The binder covers a mostly helical surface near the N-terminus of its target, a type II toxin-antitoxin system RelE/ParE family toxin. The patch takes in a short strand, two helices and the loop between them, and it mixes basic side chains with hydrophobic ones.

Target sequence: MVKINWLRRASKQLVMIDPRYRKAISEKVSKLTTFPTTELDIKKLRTTDNQYRIRVGNYRIIFEVTDGEPVICTIQQIKRRASKTY

The starting design is an 80-residue minibinder: NNDYEESLEEKRKLVAIIDLGVDLNEAMRRGDSSGIVMRHARAVRDRVIASGVSVRRVRRVMSLFHMSAAFRLVERELNQ

Here is the predicted structure of the unmutated complex.
Amino acid sequence: MVKINWLRRASKQLVMIDPRYRKAISEKVSKLTTFPTTELDIKKLRTTDNQYRIRVGNYRIIFEVTDGEPVICTIQQIKRRASKTY
Amino acid sequence: NNDYEESLEEKRKLVAIIDLGVDLNEAMRRGDSSGIVMRHARAVRDRVIASGVSVRRVRRVMSLFHMSAAFRLVERELNQ
């Protein structure tokens, strides 16, 4: 069983995003509760032990996995790729 | 096109509500007294009223973060 926890920072970042992308991000993140899934674009981040990112369009969602019962996925940050000048 | 854009002002109103919503949700999770929890719920209610954001939109945004129990307290205060 997997539970999802949104940090304050990530919550505020999600609210600042265009509603259309906000919904898309929330839907992808919610799929973590049904792990394992092959539909998510997930990579483990090399610089930390338990951090991962999900790619959704131009956004990257950074989360941490804490093993246990339940397993907890903590949504830490949402980053936007440089889309206008790059 | 215009239907899918929120002004910066509208987003800031929602951010302010969610920030207070997080405070309420954290108080509930900590097991704070009902008096403390309801003071937080009233703060969210007051911000919703002042901002003019619809109750339905507040419910939807809070549900994105699994704060439906917190929203129910806010809704109760709005109906009082």

All structures and outcomes here are computed by structure prediction, and no binding has been measured. Each trial makes one or more mutations in the binder and is compared with the baseline, the best design up to that point.

## Trial 1: Leu14 and Ile18

What happens when Leu14 to Ile and Ile18 to Gly are made together in helix 1?

Prediction: Predicted affinity falls sharply, and the baseline stays. Binder Ile18 rests against target Val15, while binder Leu14 only grazes target Val15 and Arg22. The variant cannot be placed reliably on the target. Glycine removes a hydrophobic side chain and tends to loosen helices, which makes it the likelier cause, though the mutations are not separated.

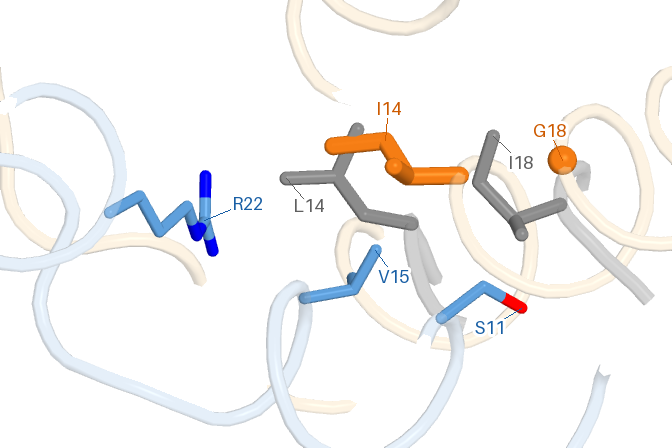
Leu14 to Ile and Ile18 to Gly near target Ser11, Val15 and Arg22, with old side chains gray, new ones orange and target residues blue. Dashes in these pictures mark polar contacts in a single prediction; the discussion ignores those that don't recur across predictions.

## Trial 2: Glu6

How does Glu6 to Tyr, in the loop before helix 1, affect the design?

Prediction: Predicted binding is reduced, so Glu6 stays. The glutamate lies against target Pro19 and forms a salt bridge with target Arg22. Tyrosine still touches that arginine but cannot pair with its charge, which probably contributes. Elsewhere, binder Val15, Ile18 and Glu26 lose contacts, while binder Asp19 and His66 gain some.

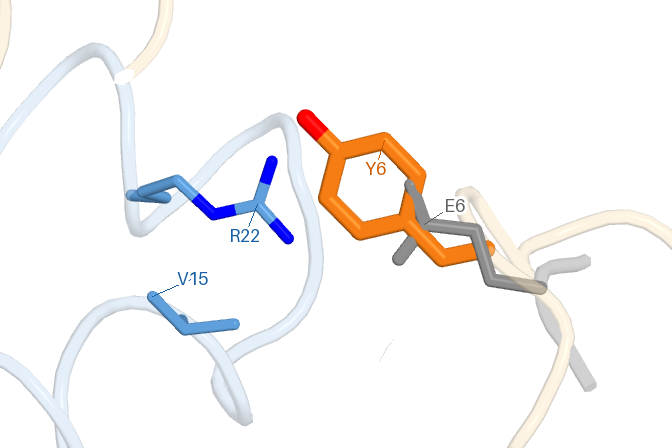
Glu6 to Tyr near target Val15 and Arg22, with the old binder laid onto the new pose.

## Trial 3: Glu6

What does Glu6 to Pro do at the same position?

Prediction: The mutation is predicted to be severely damaging and is dropped. No dependable binding arrangement emerges. Proline gives up the salt bridge to target Arg22 and also restricts the backbone, which may be why it fares worse than tyrosine.

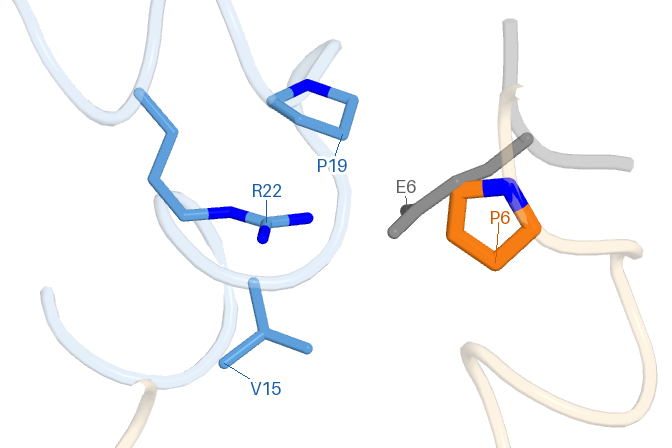
Glu6 to Pro beside target Val15, Pro19 and Arg22.

## Trial 4: Glu6 and Lys11

What follows from pairing Glu6 to Lys with Lys11 to Leu in helix 1?

Prediction: This variant is expected to be a far weaker binder, and it is set aside. In the baseline, binder Lys11 leans on target Met16 and hydrogen-bonds to its backbone. The variant's position on the target is uncertain, but leucine's side chain cannot make that bond, and binder Lys6 would bring a positive charge toward target Arg22. Either could contribute.

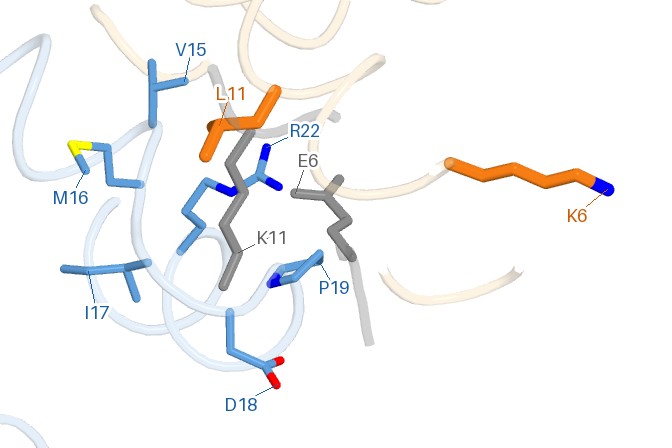
Glu6 to Lys and Lys11 to Leu near target Met16, Pro19 and Arg22.

## Trial 5: Tyr4 and Gly21

How does the design respond to Tyr4 to Phe in the opening loop and Gly21 to Ala in helix 1?

Prediction: Predicted binding is improved, and both mutations enter the baseline. Binder Tyr4 sits against target Arg20, whereas phenylalanine only brushes target Pro19 here. Binder position 21 makes no lasting target contact before or after, so the contacts do not explain the gain. Alanine may steady the helix, but its effect is not isolated.

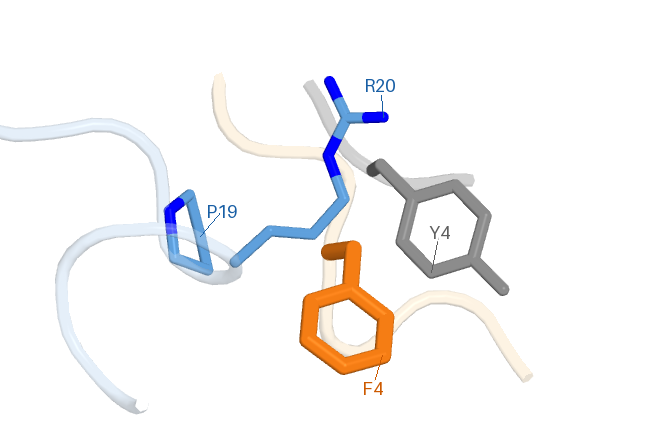
Tyr4 to Phe beside target Pro19 and Arg20.

## Trial 6: Phe65

What is the effect of Phe65 to Gln in helix 3?

Prediction: Predicted affinity rises, and Gln65 is carried forward. Phenylalanine contacts target Trp6, Ser11, Leu14 and Val15. Glutamine keeps all but the valine and hydrogen-bonds to the side chain and backbone of target Ser11. Binder Leu14 now reaches target Val15, binder His66 reaches target Ile4, and the bond from binder Lys11 to the target Met16 backbone appears again. A slimmer side chain may let the surfaces settle closer.

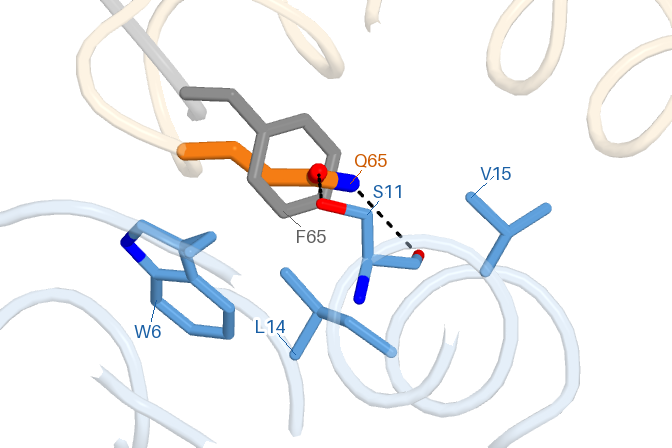
Phe65 to Gln among target Trp6, Ser11, Leu14 and Val15.

## Trial 7: Leu14 and Asp19

What comes of Leu14 to Ser with Asp19 to Tyr, both in helix 1?

Prediction: Predicted binding is greatly reduced, and neither is kept. In the baseline, binder Leu14 touches target Val15, and binder Asp19 forms salt bridges with target Arg8 and Lys12. The variant docks differently, with its serine skimming target Pro36 and its tyrosine against target Phe35, Ile42, Tyr52, Phe63 and Val65. Losing charge pairing and hydrophobic contact together plausibly undermines the original site.

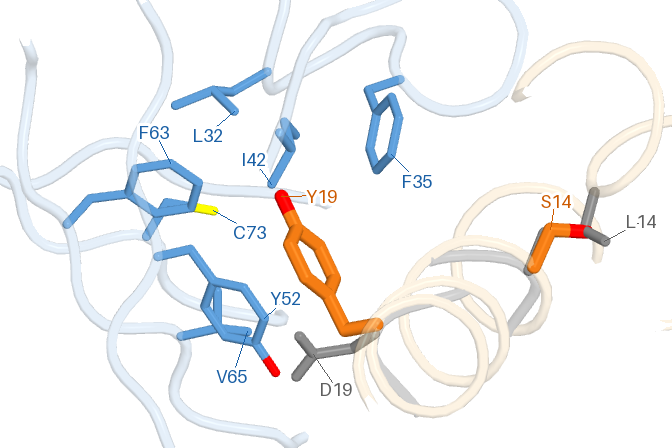
Leu14 to Ser and Asp19 to Tyr with target Phe35, Ile42, Tyr52 and Phe63, the old binder laid onto the new pose.

## Trial 8: Val15

Does Val15 to Met, in the binder's helix 1, change the outcome?

Prediction: Predicted binding is essentially unchanged, and the baseline keeps valine. Both side chains lie against target Lys12, Val15 and Met16, so the longer one finds no new partner. Binder Lys11 loses its hydrogen bond and binder Leu14 its contact with target Val15, without evident cost.

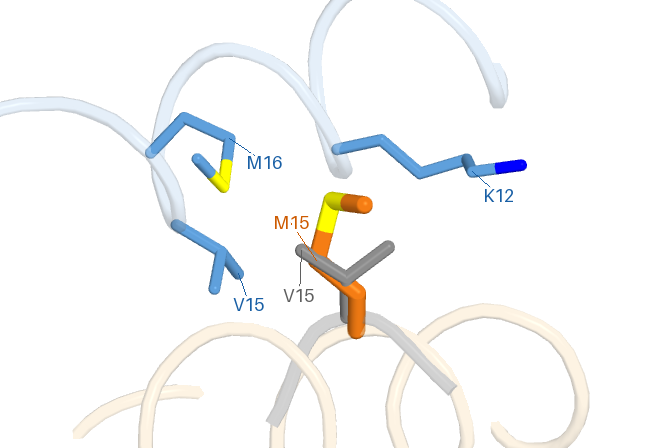
Binder Val15 to Met facing target Lys12, Val15 and Met16.

## Trial 9: Arg57

How does Arg57 to Lys in helix 3 fare?

Prediction: The swap is predicted to be tolerated, with no gain, so the baseline stands. Neither residue holds a contact with the target, and the positive charge is conserved. The hydrogen bond from binder Lys11 to target Met16 again drops out.

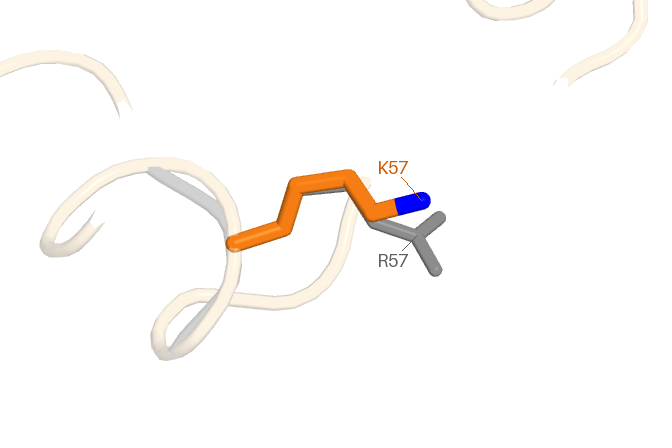
Arg57 to Lys, with no target residue close enough to draw.

## Trial 10: Asp19 and Val22

What happens with Asp19 to Tyr and Val22 to Tyr, a turn apart on helix 1?

Prediction: Predicted affinity falls steeply, and the pair is discarded. In the baseline both residues engage target Arg8, the aspartate by a salt bridge and a backbone hydrogen bond, the valine by packing. The variant has no trustworthy placement. The lost charge, crowding by the rings, or both could be responsible.

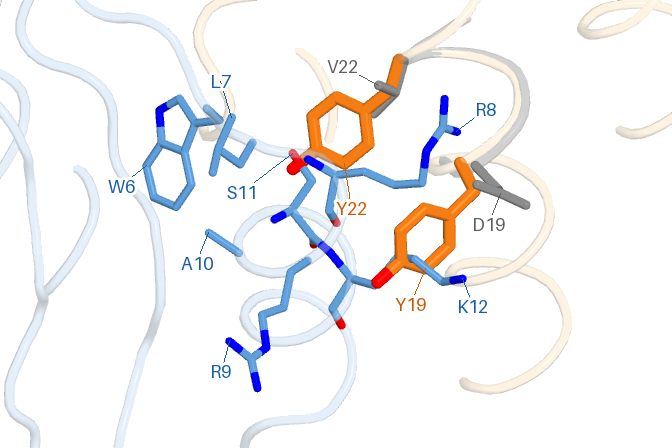
Asp19 to Tyr and Val22 to Tyr near target Arg8, Ser11 and Lys12, with the variant laid onto the earlier design's pose.

## Trial 11: Val22

What does Val22 to His do on its own?

Prediction: A weaker binder is expected, so valine remains. Histidine keeps the contact with target Arg8 and extends to target Leu7 and Ser11, and binder Asp19 gains packing against target Lys12. However, binder Gln65 loses its hydrogen bond to the target Ser11 backbone. The larger, more polar ring may disturb its neighbours, so touching more of the target need not help.

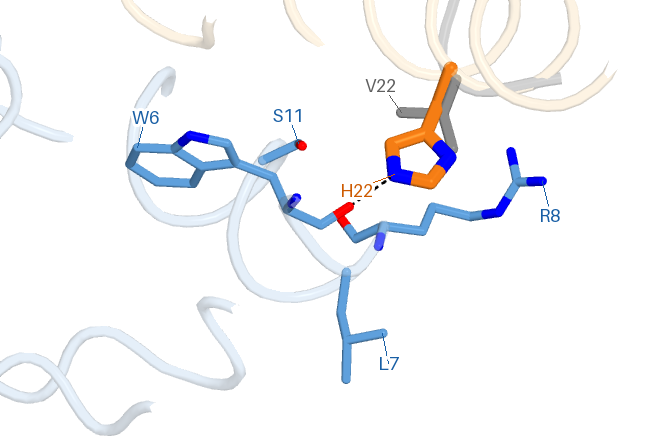
Val22 to His beside target Trp6, Leu7, Arg8 and Ser11.

## Trial 12: His66

What results from His66 to Tyr, in the loop after helix 3?

Prediction: The mutation is predicted to be damaging and is not adopted. Histidine nestles against target Ile4 and Trp6 and hydrogen-bonds to target Trp6 and Ser30. Tyrosine touches target Ile4 and Ser30 but makes neither bond, and binder Lys11 also loses its hydrogen bond. Histidine's compact ring, which can both donate and accept, appears better matched to this spot.

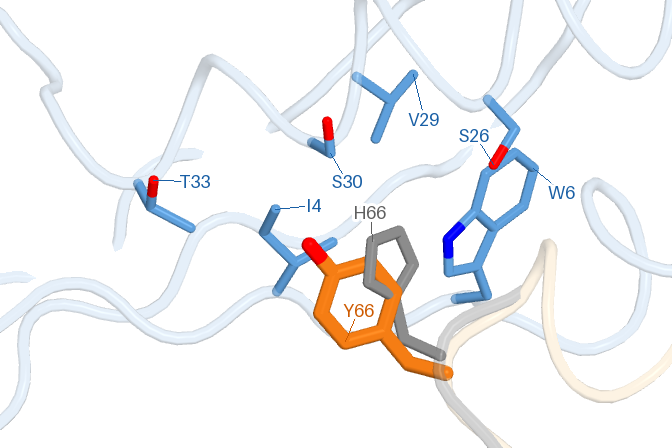
His66 to Tyr near target Ile4, Trp6 and Ser30.

## Trial 13: Leu14, Asp23 and Leu64

How do Leu14 to Tyr and Asp23 to Met in helix 1 combine with Leu64 to Phe in helix 3?

Prediction: Predicted binding is much reduced, leaving the baseline in place. Binder Tyr14 still meets target Val15, and binder Phe64 keeps leucine's contacts with target Arg22 and Ser26 while adding target Lys23. Methionine forfeits the salt bridge to target Arg8, which also loses its bridge to binder Glu26 and its hydrogen bond to the binder Asp19 backbone. A looser hold on that arginine is a plausible cause, though the added aromatic bulk cannot be excluded.

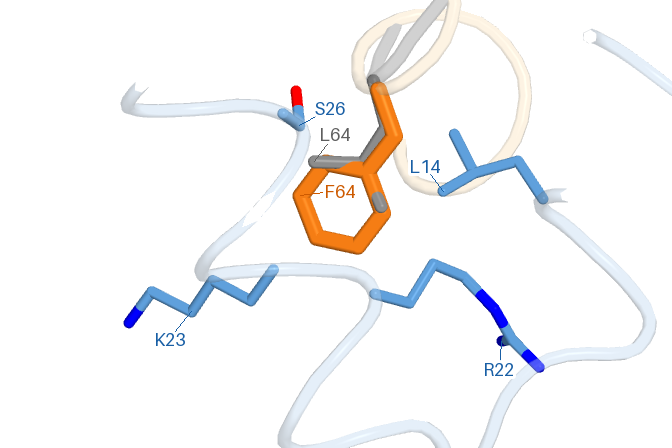
Leu64 to Phe beside target Leu14, Arg22, Lys23 and Ser26.

## Trial 14: Lys11 and Leu64

What is the effect of Lys11 to Arg in helix 1 together with Leu64 to Gln in helix 3?

Prediction: Predicted affinity holds about level, and the baseline is retained. Arginine preserves lysine's packing and hydrogen bond with target Met16, although it sits near the like charge of target Arg22. Glutamine, like leucine, lies along target Arg22 and Ser26. Its hydrogen bond to that serine comes from the binder's backbone, which may help explain the tolerance.

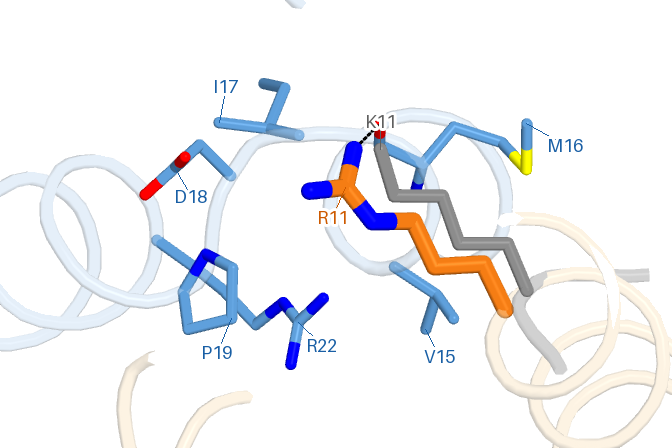
Lys11 to Arg near target Met16 and Arg22.

## Trial 15: Glu5

How does Glu5 to Asp in the opening loop affect the design?

Prediction: Predicted binding is about the same, and glutamate stays. Neither acid engages the target consistently, so shortening the side chain probably leaves the interface undisturbed.

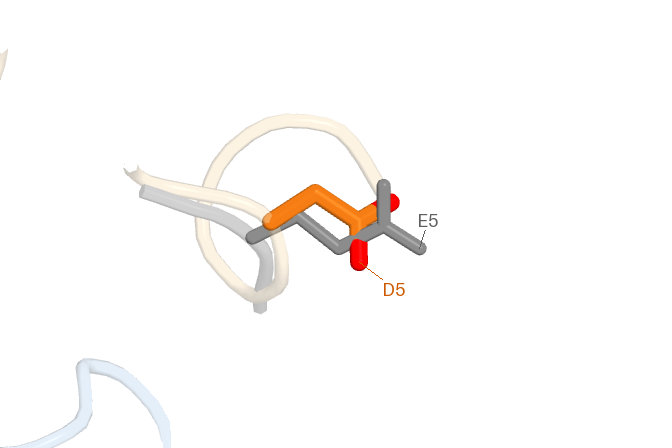
Glu5 to Asp, with no target residue near enough to show.

## Trial 16: Glu26

What follows from Glu26 to Ser in helix 1?

Prediction: Serine is predicted to be tolerated but brings no advantage, so it is not kept. The glutamate's salt bridge with target Arg8 disappears, and serine makes no stable contact in its place. Binder Asp19 and Asp23 still pair with that arginine, which may make this acid dispensable.

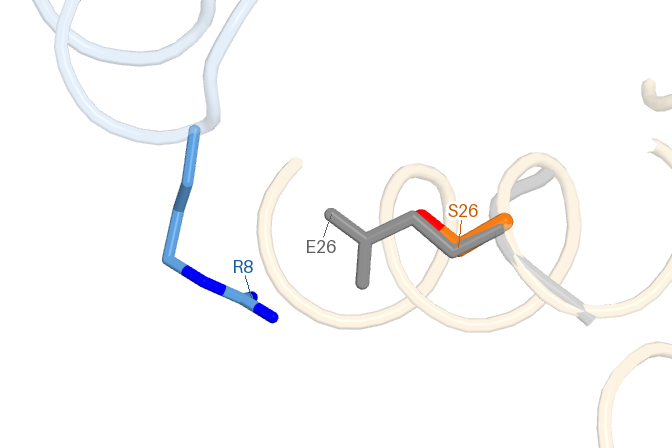
Glu26 to Ser beside target Arg8.

## Trial 17: Lys11, Asn25 and Arg29

What comes of Lys11 to Met, Asn25 to Thr and Arg29 to Val, all in helix 1?

Prediction: Predicted affinity falls, and none is carried forward. Methionine still rests on target Met16 but loses the hydrogen bond to its backbone. Binder Arg29 touches and hydrogen-bonds to target Asn5, which binder Asn25 just reaches, and neither replacement keeps that contact. Since trials 8 and 9 lose the Lys11 bond without penalty, the loss at target Asn5 may matter, but no mutation is isolated.

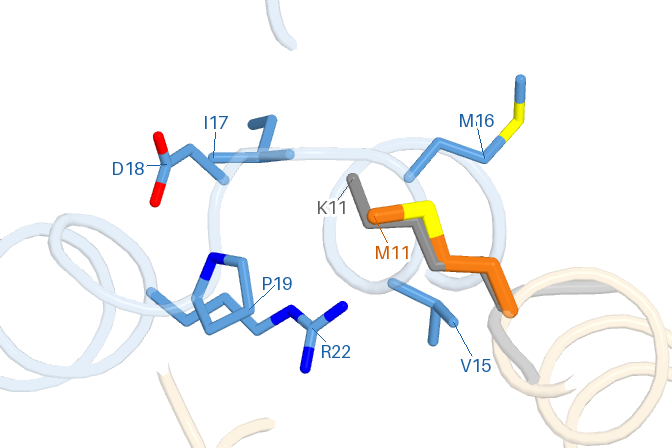
Lys11 to Met near target Val15, Met16 and Arg22.

## Trial 18: Ala16, Arg57 and Gln65

What happens when Ala16 to Ser in helix 1 joins Arg57 to Lys and Gln65 to Leu in helix 3?

Prediction: The combination is predicted to be advantageous and becomes the baseline. Binder positions 16 and 57 have no persistent target contact before or after. Leucine keeps glutamine's packing against target Trp6, Ser11 and Leu14 while giving up the hydrogen bonds to the serine. A medium-sized nonpolar side chain may suit this largely hydrophobic patch. Arg57 to Lys alone is neutral in trial 9, but the other two mutations are not separated, so leucine cannot take sole credit.

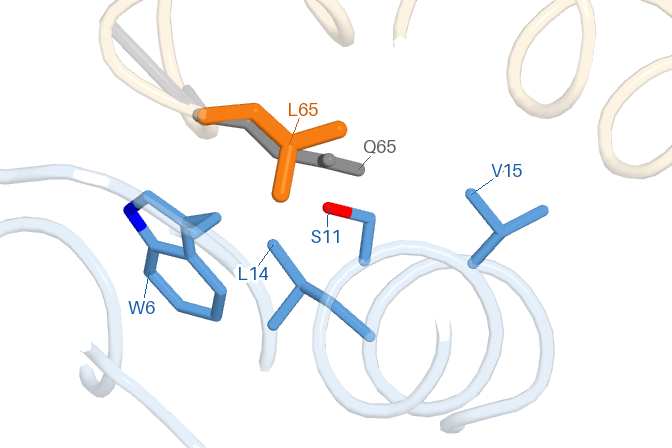
Gln65 to Leu among target Trp6, Ser11, Leu14 and Val15.

## The resulting design

The best design overall comes from trial 18 and is expected to be a far stronger binder than the start, with a confidently predicted interface. It carries Tyr4 to Phe, Ala16 to Ser, Gly21 to Ala, Arg57 to Lys and Phe65 to Leu.

Final sequence: NNDFEESLEEKRKLVSIIDLAVDLNEAMRRGDSSGIVMRHARAVRDRVIASGVSVRKVRRVMSLLHMSAAFRLVERELNQ

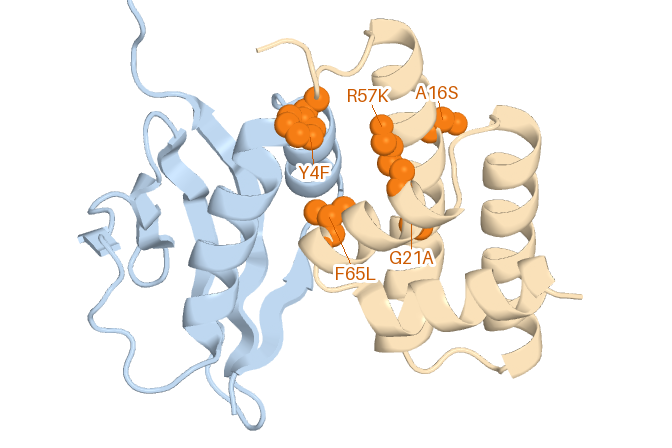
The whole final complex, with the target pale blue, the binder pale orange and side chains that differ from the start as orange spheres.

## What this target wants

The predictions favor acidic side chains opposite the target's basic ones: binder Glu6 at target Arg22, binder Asp19 at target Arg8 and Lys12, and binder Asp23 at target Arg8. Every variant replacing one of these has weaker predicted binding, although the aspartates are changed only alongside other residues. Binder Glu26 appears optional.

Along helix 1, they favor aliphatic residues at binder positions 14, 15 and 18 around target Val15, and a compact valine at position 22. Lysine or arginine at binder position 11 covers target Met16, and binder Arg29 reaches target Asn5. Around the end of helix 3, position 64 accepts leucine or glutamine, and histidine is preferred to tyrosine at position 66, where it hydrogen-bonds to target Trp6 and Ser30. Position 65 does better with something smaller than phenylalanine, with leucine in the best design.

The predictions argue against removing the acids at positions 6, 19 and 23, putting rings at position 22 or giving up the hydrogen bonds of binder His66. Less directly, they also argue against glycine within helix 1.